The starting design is an antibody Fv directed at an archaeal CRM domain-containing protein.

Target: MAKDRFTPITVRIGKDGITDSVVSELSDQLSKRGLVKAKANRGMLNGSSERTDAFEGLADATGSLLVHSRGNIAVFWSGRS

Starting design: VH: QVQLVQSGAEVKKPGSSVKVSCKASGGTSRTFRISWVRQAPGQGLEWMGWIRVRDGTPNYAQKFQGRVIITADESSNTAYMELNSLKSEDTAVYYCAKNTFVPGSSEGGGGFWTITIWGQGTMVTVSS VL: DIVLTQTPLSLPVSLGDQASISCRSSQSFVDSSGDSYLHWYLQKPGQSPKLLIYKTSERYSGVPDRFSGSGSGTDFTLKISRVEAEDLGVYFCSQVHDSNTYTFGAGTKLELK

Computed backbone of the complex, before any changes:
């Protein structure tokens, strides 16, 4: 939590939503860095319930933990120390 | 491997309530979404709702809206389903099940949650 | 509300037969890539249901390749190329639709002649 302000956004979720390619990209980055910040494009996800649902879906699909989310930004952790 | 273990069978009178528990264990320490599905004797499957464990947000099937309360305790990895105002037609096996996210294909899809791993079921019998 | 109609409701077979089970949805539901979130479950006697096929045609982990799913729009089919004893039980189709809500078909009982 304390380090998420300094983590750069390195995964972007485009108009296509949570696809196999987004899952593969996040998985690859998590294998390298352990902690990854993603941003959803504006207008792609409407409302906080829909955004949370999508981000939790991405965490589930990558086998990672959704550490924090606010607005269109989410932070994922590999679960490895 | 996530395992879902449910509380034991219950016998209830009409007009009462039942609360069934579902504890996730054996996999990751966190389960993101749990569905509840029931099956009356000799009948098919009926989805009752799900809960998003992280924030406790439920979504109920229209048929059960107003009678079902689905809750979760993230610290114990346990979900609960409470059904109120029981009638004899509520006699059924009640299952909890883990939802797993299935992403969309390469273009245009956002993906959906799919029921994958089921608990052992809890028989609830409602009789006078 | 979405209704899933399965046919047949009972399918008697001999071991080694090919089996085919139909599921028809009252409404088409596809995502923008054309994927249908139509799933198949097997419930063996005395057991909880288990996922076989998800998203129309994808086999879940550990499911033998004698199971195949197909279909689009409102018409979907599960096929078993050579029925084995462990395949006996009740098959349910299910559709996931908006707001991640679920509907199940009434089931098809695959049983020995």

Binder residues carry H: (heavy) or L: (light) and are numbered sequentially along each chain; unprefixed residues belong to the target. All structures and outcomes here come from a computational model and, though plausible, have not been measured.

The heavy chain makes most of the contacts, largely along the target helix bearing D53, E56 and D60. H:R33 and H:R52 form salt bridges with D53, as H:K98 does with D60, while CDR-H3 reaches across to I18, T19 and V23. L:N100 adds a hydrogen bond to D53.

## Design 1: H:F32Y

In CDR-H1, H:F32 rests against E56, A59 and D60. The replacement comes out far ahead in the prediction and becomes the working design. Tyrosine keeps that packing and hydrogen-bonds to the backbone of S64 and L66. Its hydroxyl probably satisfies backbone groups that phenylalanine cannot.

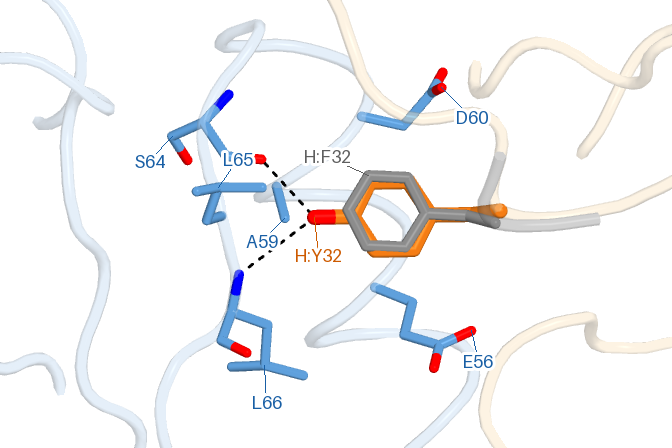
H:F32Y near E56, A59, D60 and S64 to L66, with the old side chain gray, the new one orange and target residues blue. In every panel, a dashed line is a polar contact in that particular model; the discussion ignores those that don't recur across predictions.

## Design 2: H:T57E + H:G110L

H:T57 in CDR-H2 has no stable contact, and H:G110 in CDR-H3 only grazes D16 and I18. The pair is predicted to be beneficial and is carried forward. H:L110 packs against I18, L45 and E50, while H:E57 remains unengaged. Covering a hydrophobic patch is the likely gain, although neither replacement is tested alone.

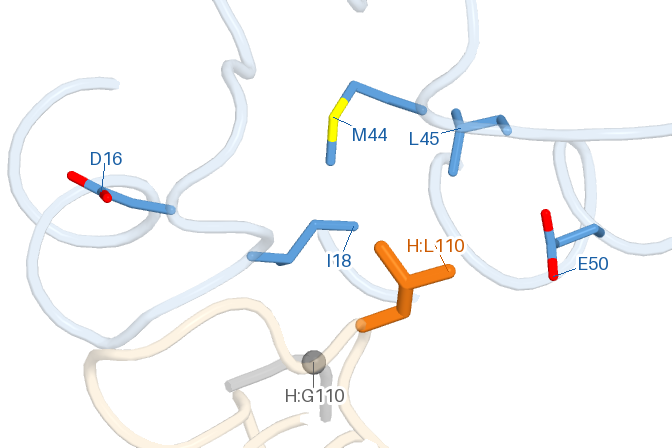
H:G110L beside D16, I18, M44, L45 and E50.

## Design 3: H:R54N + H:L110Y

H:R54 in CDR-H2 pairs with E56 and both packs on L66 and bonds to its backbone; H:L110 covers I18, L45 and E50. This design falls far behind in the prediction. The pose shifts, H:N54 loses touch and H:Y110 merely brushes D16. Tyrosine may be too bulky for leucine's niche, but the two effects cannot be separated.

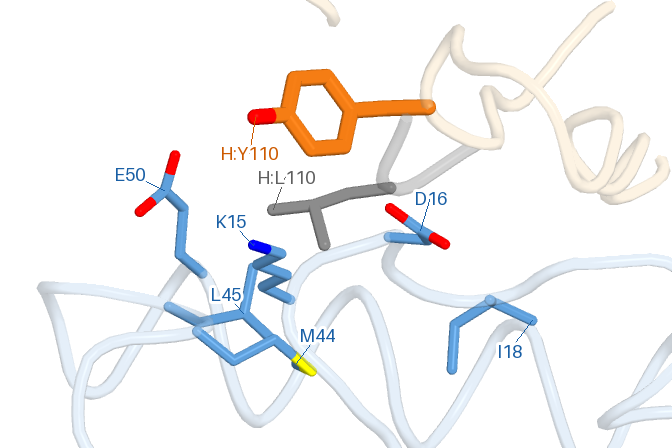
H:L110Y with K15, D16, I18, M44, L45 and E50.

## Design 4: H:R54S + H:G104T

H:R54 again starts against E56 and L66, and H:G104 in CDR-H3 shares a backbone hydrogen bond with I18. The predicted effect is neutral, so design 2 stays. H:S54 hydrogen-bonds to E56, and H:T104 bonds to the backbone of both I18 and D20. Either the arginine is dispensable or the new bonds offset its loss.

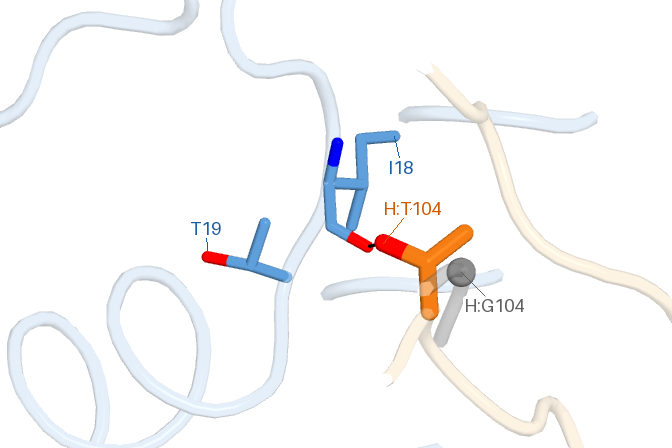
H:G104T next to I18 and T19.

## Design 5: H:Y32R + H:F101Y

H:Y32 links the helix to S64 and L66, while H:F101 in CDR-H3 lies on I18, G57 and D60. Together the replacements are predicted to be strongly deleterious. H:Y101 keeps the old contacts. H:R32 forms a salt bridge with D60 but gives up E56 and L66, and the H:K98 bridge to D60 disappears. Arginine may simply displace an existing partner while sacrificing the ring's fit, though a cost from H:Y101 remains possible.

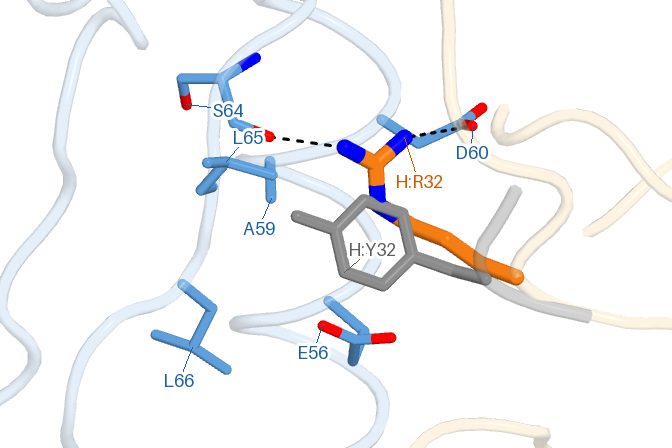
H:Y32R among E56, A59, D60 and S64 to L66.

## Design 6: H:R33F + H:F101N + H:E107A + H:G109N

H:R33 pairs with D53, H:F101 covers I18, G57 and D60, H:E107 skims D16, and H:G109 bonds to the I18 backbone. The prediction puts this design far behind. The model cannot place it reliably, plausibly because a salt bridge and aromatic packing are removed together.

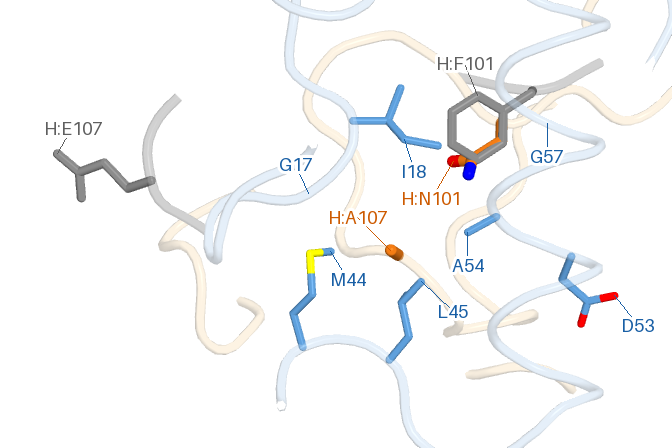
H:F101N + H:E107A, with target residues including I18, L45, D53 and G57.

## Design 7: H:R33L + H:R52L + H:S105T + H:G108R

Both arginines pair with D53, and H:R52 also contacts S49 and T52. H:S105 is free, while H:G108 bonds to the D16 backbone. The set is predicted to be highly deleterious, and no dependable pose emerges. Leucines cannot compensate the charge of D53, which is one possible cause.

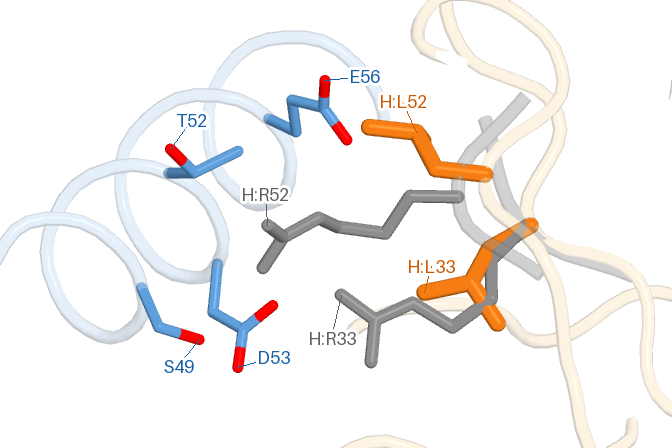
H:R52L + H:R33L laid onto the earlier design's pose, near S49, T52, D53 and E56.

## Design 8: H:T100S + H:G104T + H:E107G + H:F112K

Within CDR-H3, H:T100 grazes D60, H:G104 bonds to the I18 backbone, H:E107 skims D16 and H:F112 has no lasting contact. This combination comes out ahead in the prediction and is the new working design. H:T104 adds a backbone bond to D20 and packs on T19; the other three gain no contacts, and H:R54 loses its bridge to E56. The extra contacts and the removal of an acid near D16 may both help, but no single replacement can be credited.

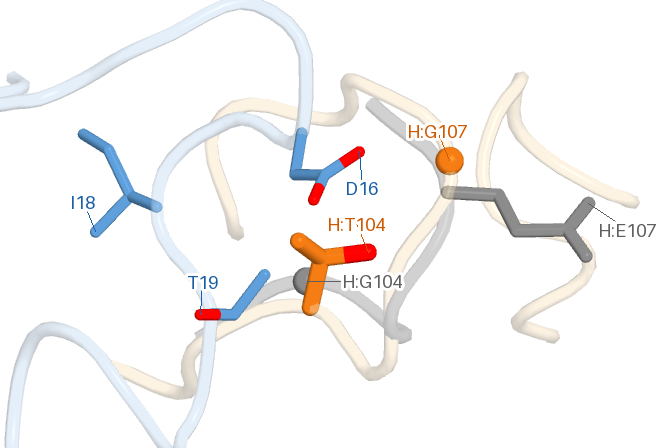
H:G104T + H:E107G beside D16, I18 and T19.

## Design 9: H:E57R

H:E57 only just reaches S49. Reversing its charge is predicted to be neutral and is not kept. H:R57 finds no regular partner, suggesting that charge matters little at this peripheral position.

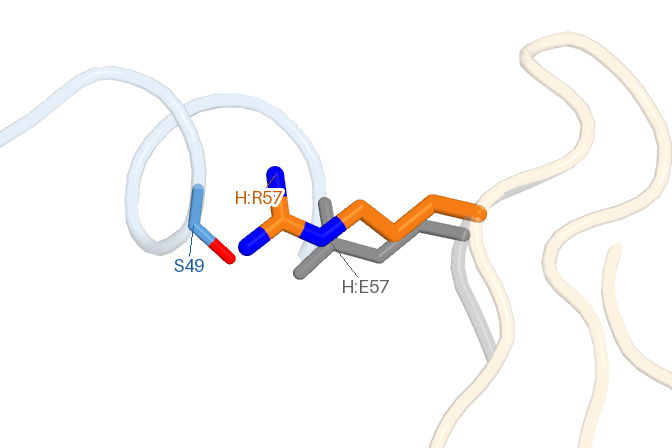
H:E57R near S49.

## Design 10: H:F101N + H:P103Q

H:F101 sits on I18, G57 and D60, and H:P103 on T19, D20 and V23. The design lands far behind in the prediction, with its placement uncertain. Two flexible amides probably substitute poorly for nonpolar rings, and losing proline may also loosen the loop.

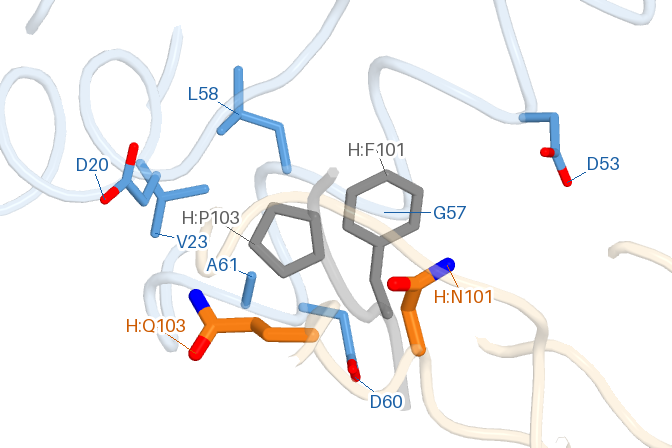
H:F101N + H:P103Q, with target residues including D20, V23, G57 and D60.

## Design 11: L:S99G

L:S99 in CDR-L3 makes no sustained target contact. The prediction is essentially unchanged, and design 8 stays. Glycine makes no contact either, which likely explains the indifference.

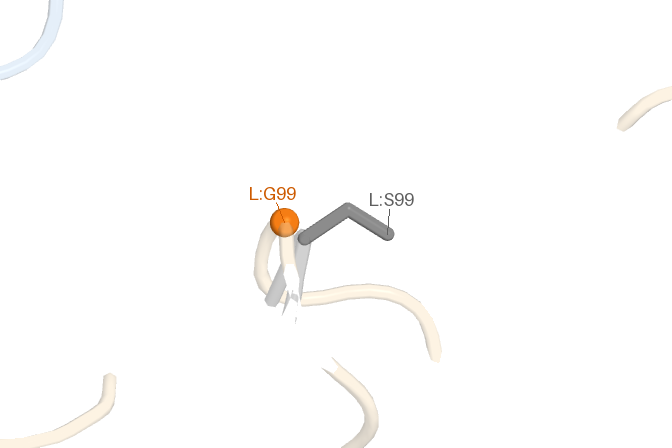
L:S99G, with no target residue close enough to draw.

## Design 12: H:F101M + H:G108L

H:F101 spans I18, G57 and D60, and H:G108 bonds to the D16 backbone. A strongly deleterious effect is predicted. H:M101 touches G57 and A61 and keeps a backbone bond to D60, but leaves I18. H:L108 trades the D16 bond for packing on K15. Hydrophobicity alone seems insufficient: the ring's shape, glycine's backbone freedom, or both may matter.

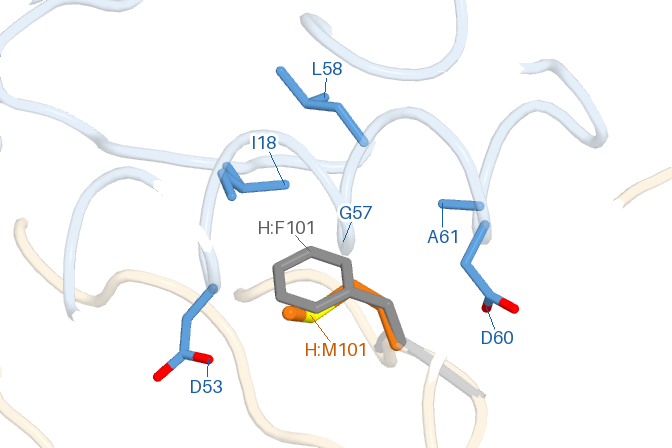
H:F101M amid I18, D53, G57, L58, D60 and A61.

## Design 13: H:S106N

H:S106 in CDR-H3 lightly touches D16 and T19. Asparagine comes out level in the prediction and is not adopted. Its contacts are equally faint, as might be expected at the interface rim.

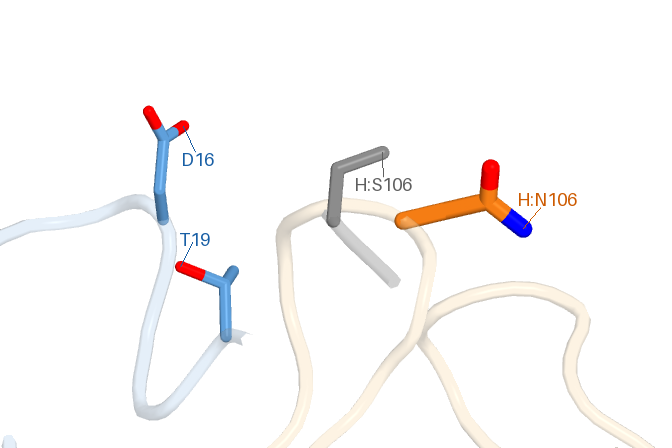
H:S106N by D16 and T19.

## Design 14: H:R54Y

H:R54 now packs on L66 and bonds to its backbone. The replacement is predicted to be neutral, leaving design 8 in place. H:Y54 only brushes E56, so the arginine's contacts appear to contribute little. With design 4, this makes H:L110Y the likelier source of the loss in design 3.

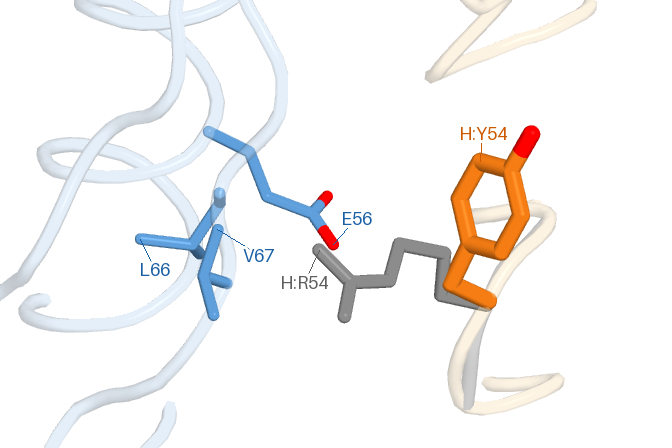
H:R54Y near E56, L66 and V67.

## Design 15: H:K98N + H:T104L + H:G108D + H:W113H

H:K98 pairs with D60, H:T104 holds I18 through D20, H:G108 bonds to D16, and H:W113 lies on E56, G57 and D60. These replacements come out far behind in the prediction. H:L104 preserves its contacts, but H:N98 loses the salt bridge, H:D108 loses the backbone bond, and H:H113 scarcely reaches the helix. Those losses probably add up, perhaps worsened by placing an acid beside D16.

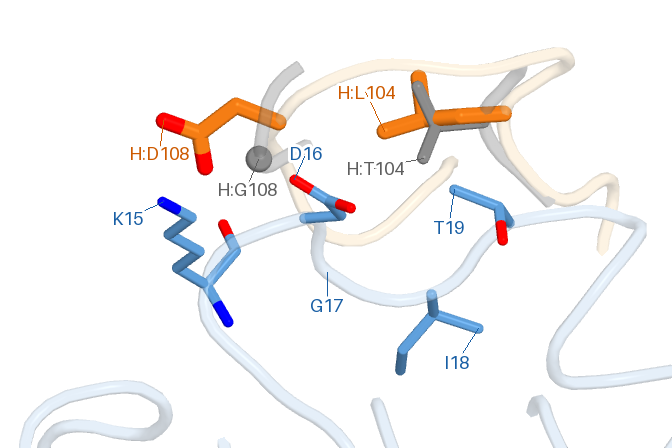
H:T104L + H:G108D along K15 to T19.

## What the target wants

Design 8 is the best overall, far ahead of the start in the prediction and with a confidently modelled interface. It carries H:F32Y + H:T57E + H:T100S + H:G104T + H:E107G + H:G110L + H:F112K.

Final design: VH: QVQLVQSGAEVKKPGSSVKVSCKASGGTSRTYRISWVRQAPGQGLEWMGWIRVRDGEPNYAQKFQGRVIITADESSNTAYMELNSLKSEDTAVYYCAKNSFVPTSSGGGLGKWTITIWGQGTMVTVSS VL: DIVLTQTPLSLPVSLGDQASISCRSSQSFVDSSGDSYLHWYLQKPGQSPKLLIYKTSERYSGVPDRFSGSGSGTDFTLKISRVEAEDLGVYFCSQVHDSNTYTFGAGTKLELK

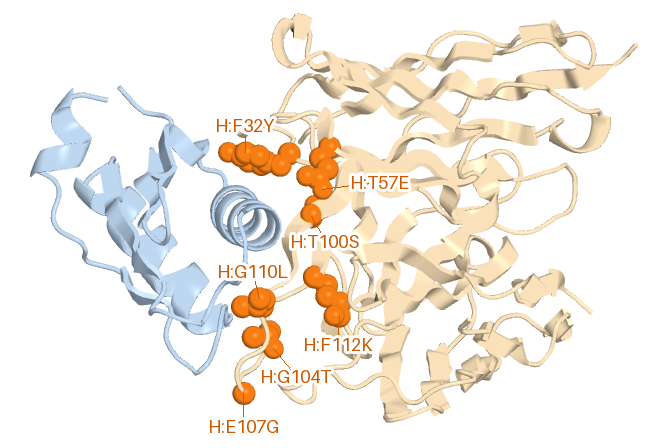
The final complex, with the target pale blue, the binder pale orange and side chains that differ from the start as orange spheres.

The predictions most clearly favor tyrosine at H:32, packing on the helix while bonding to the S64 and L66 backbone. The remaining preferences rest on combined replacements and are less certain. They favor positive charges at H:R33 and H:R52 for D53 and at H:K98 for D60, with the rings of H:F101 and H:W113 over G57 and H:P103 against V23. H:L110 suits the I18 and L45 patch, while H:T104, H:G108 and H:G109 supply backbone bonds to D16, I18 and D20.

H:54, H:57, H:106 and L:99 appear tolerant of change. The predictions argue against removing the charged partners of D53 and D60, giving up the central aromatic rings, enlarging H:L110 to tyrosine, or adding side chains at the two contacting glycines.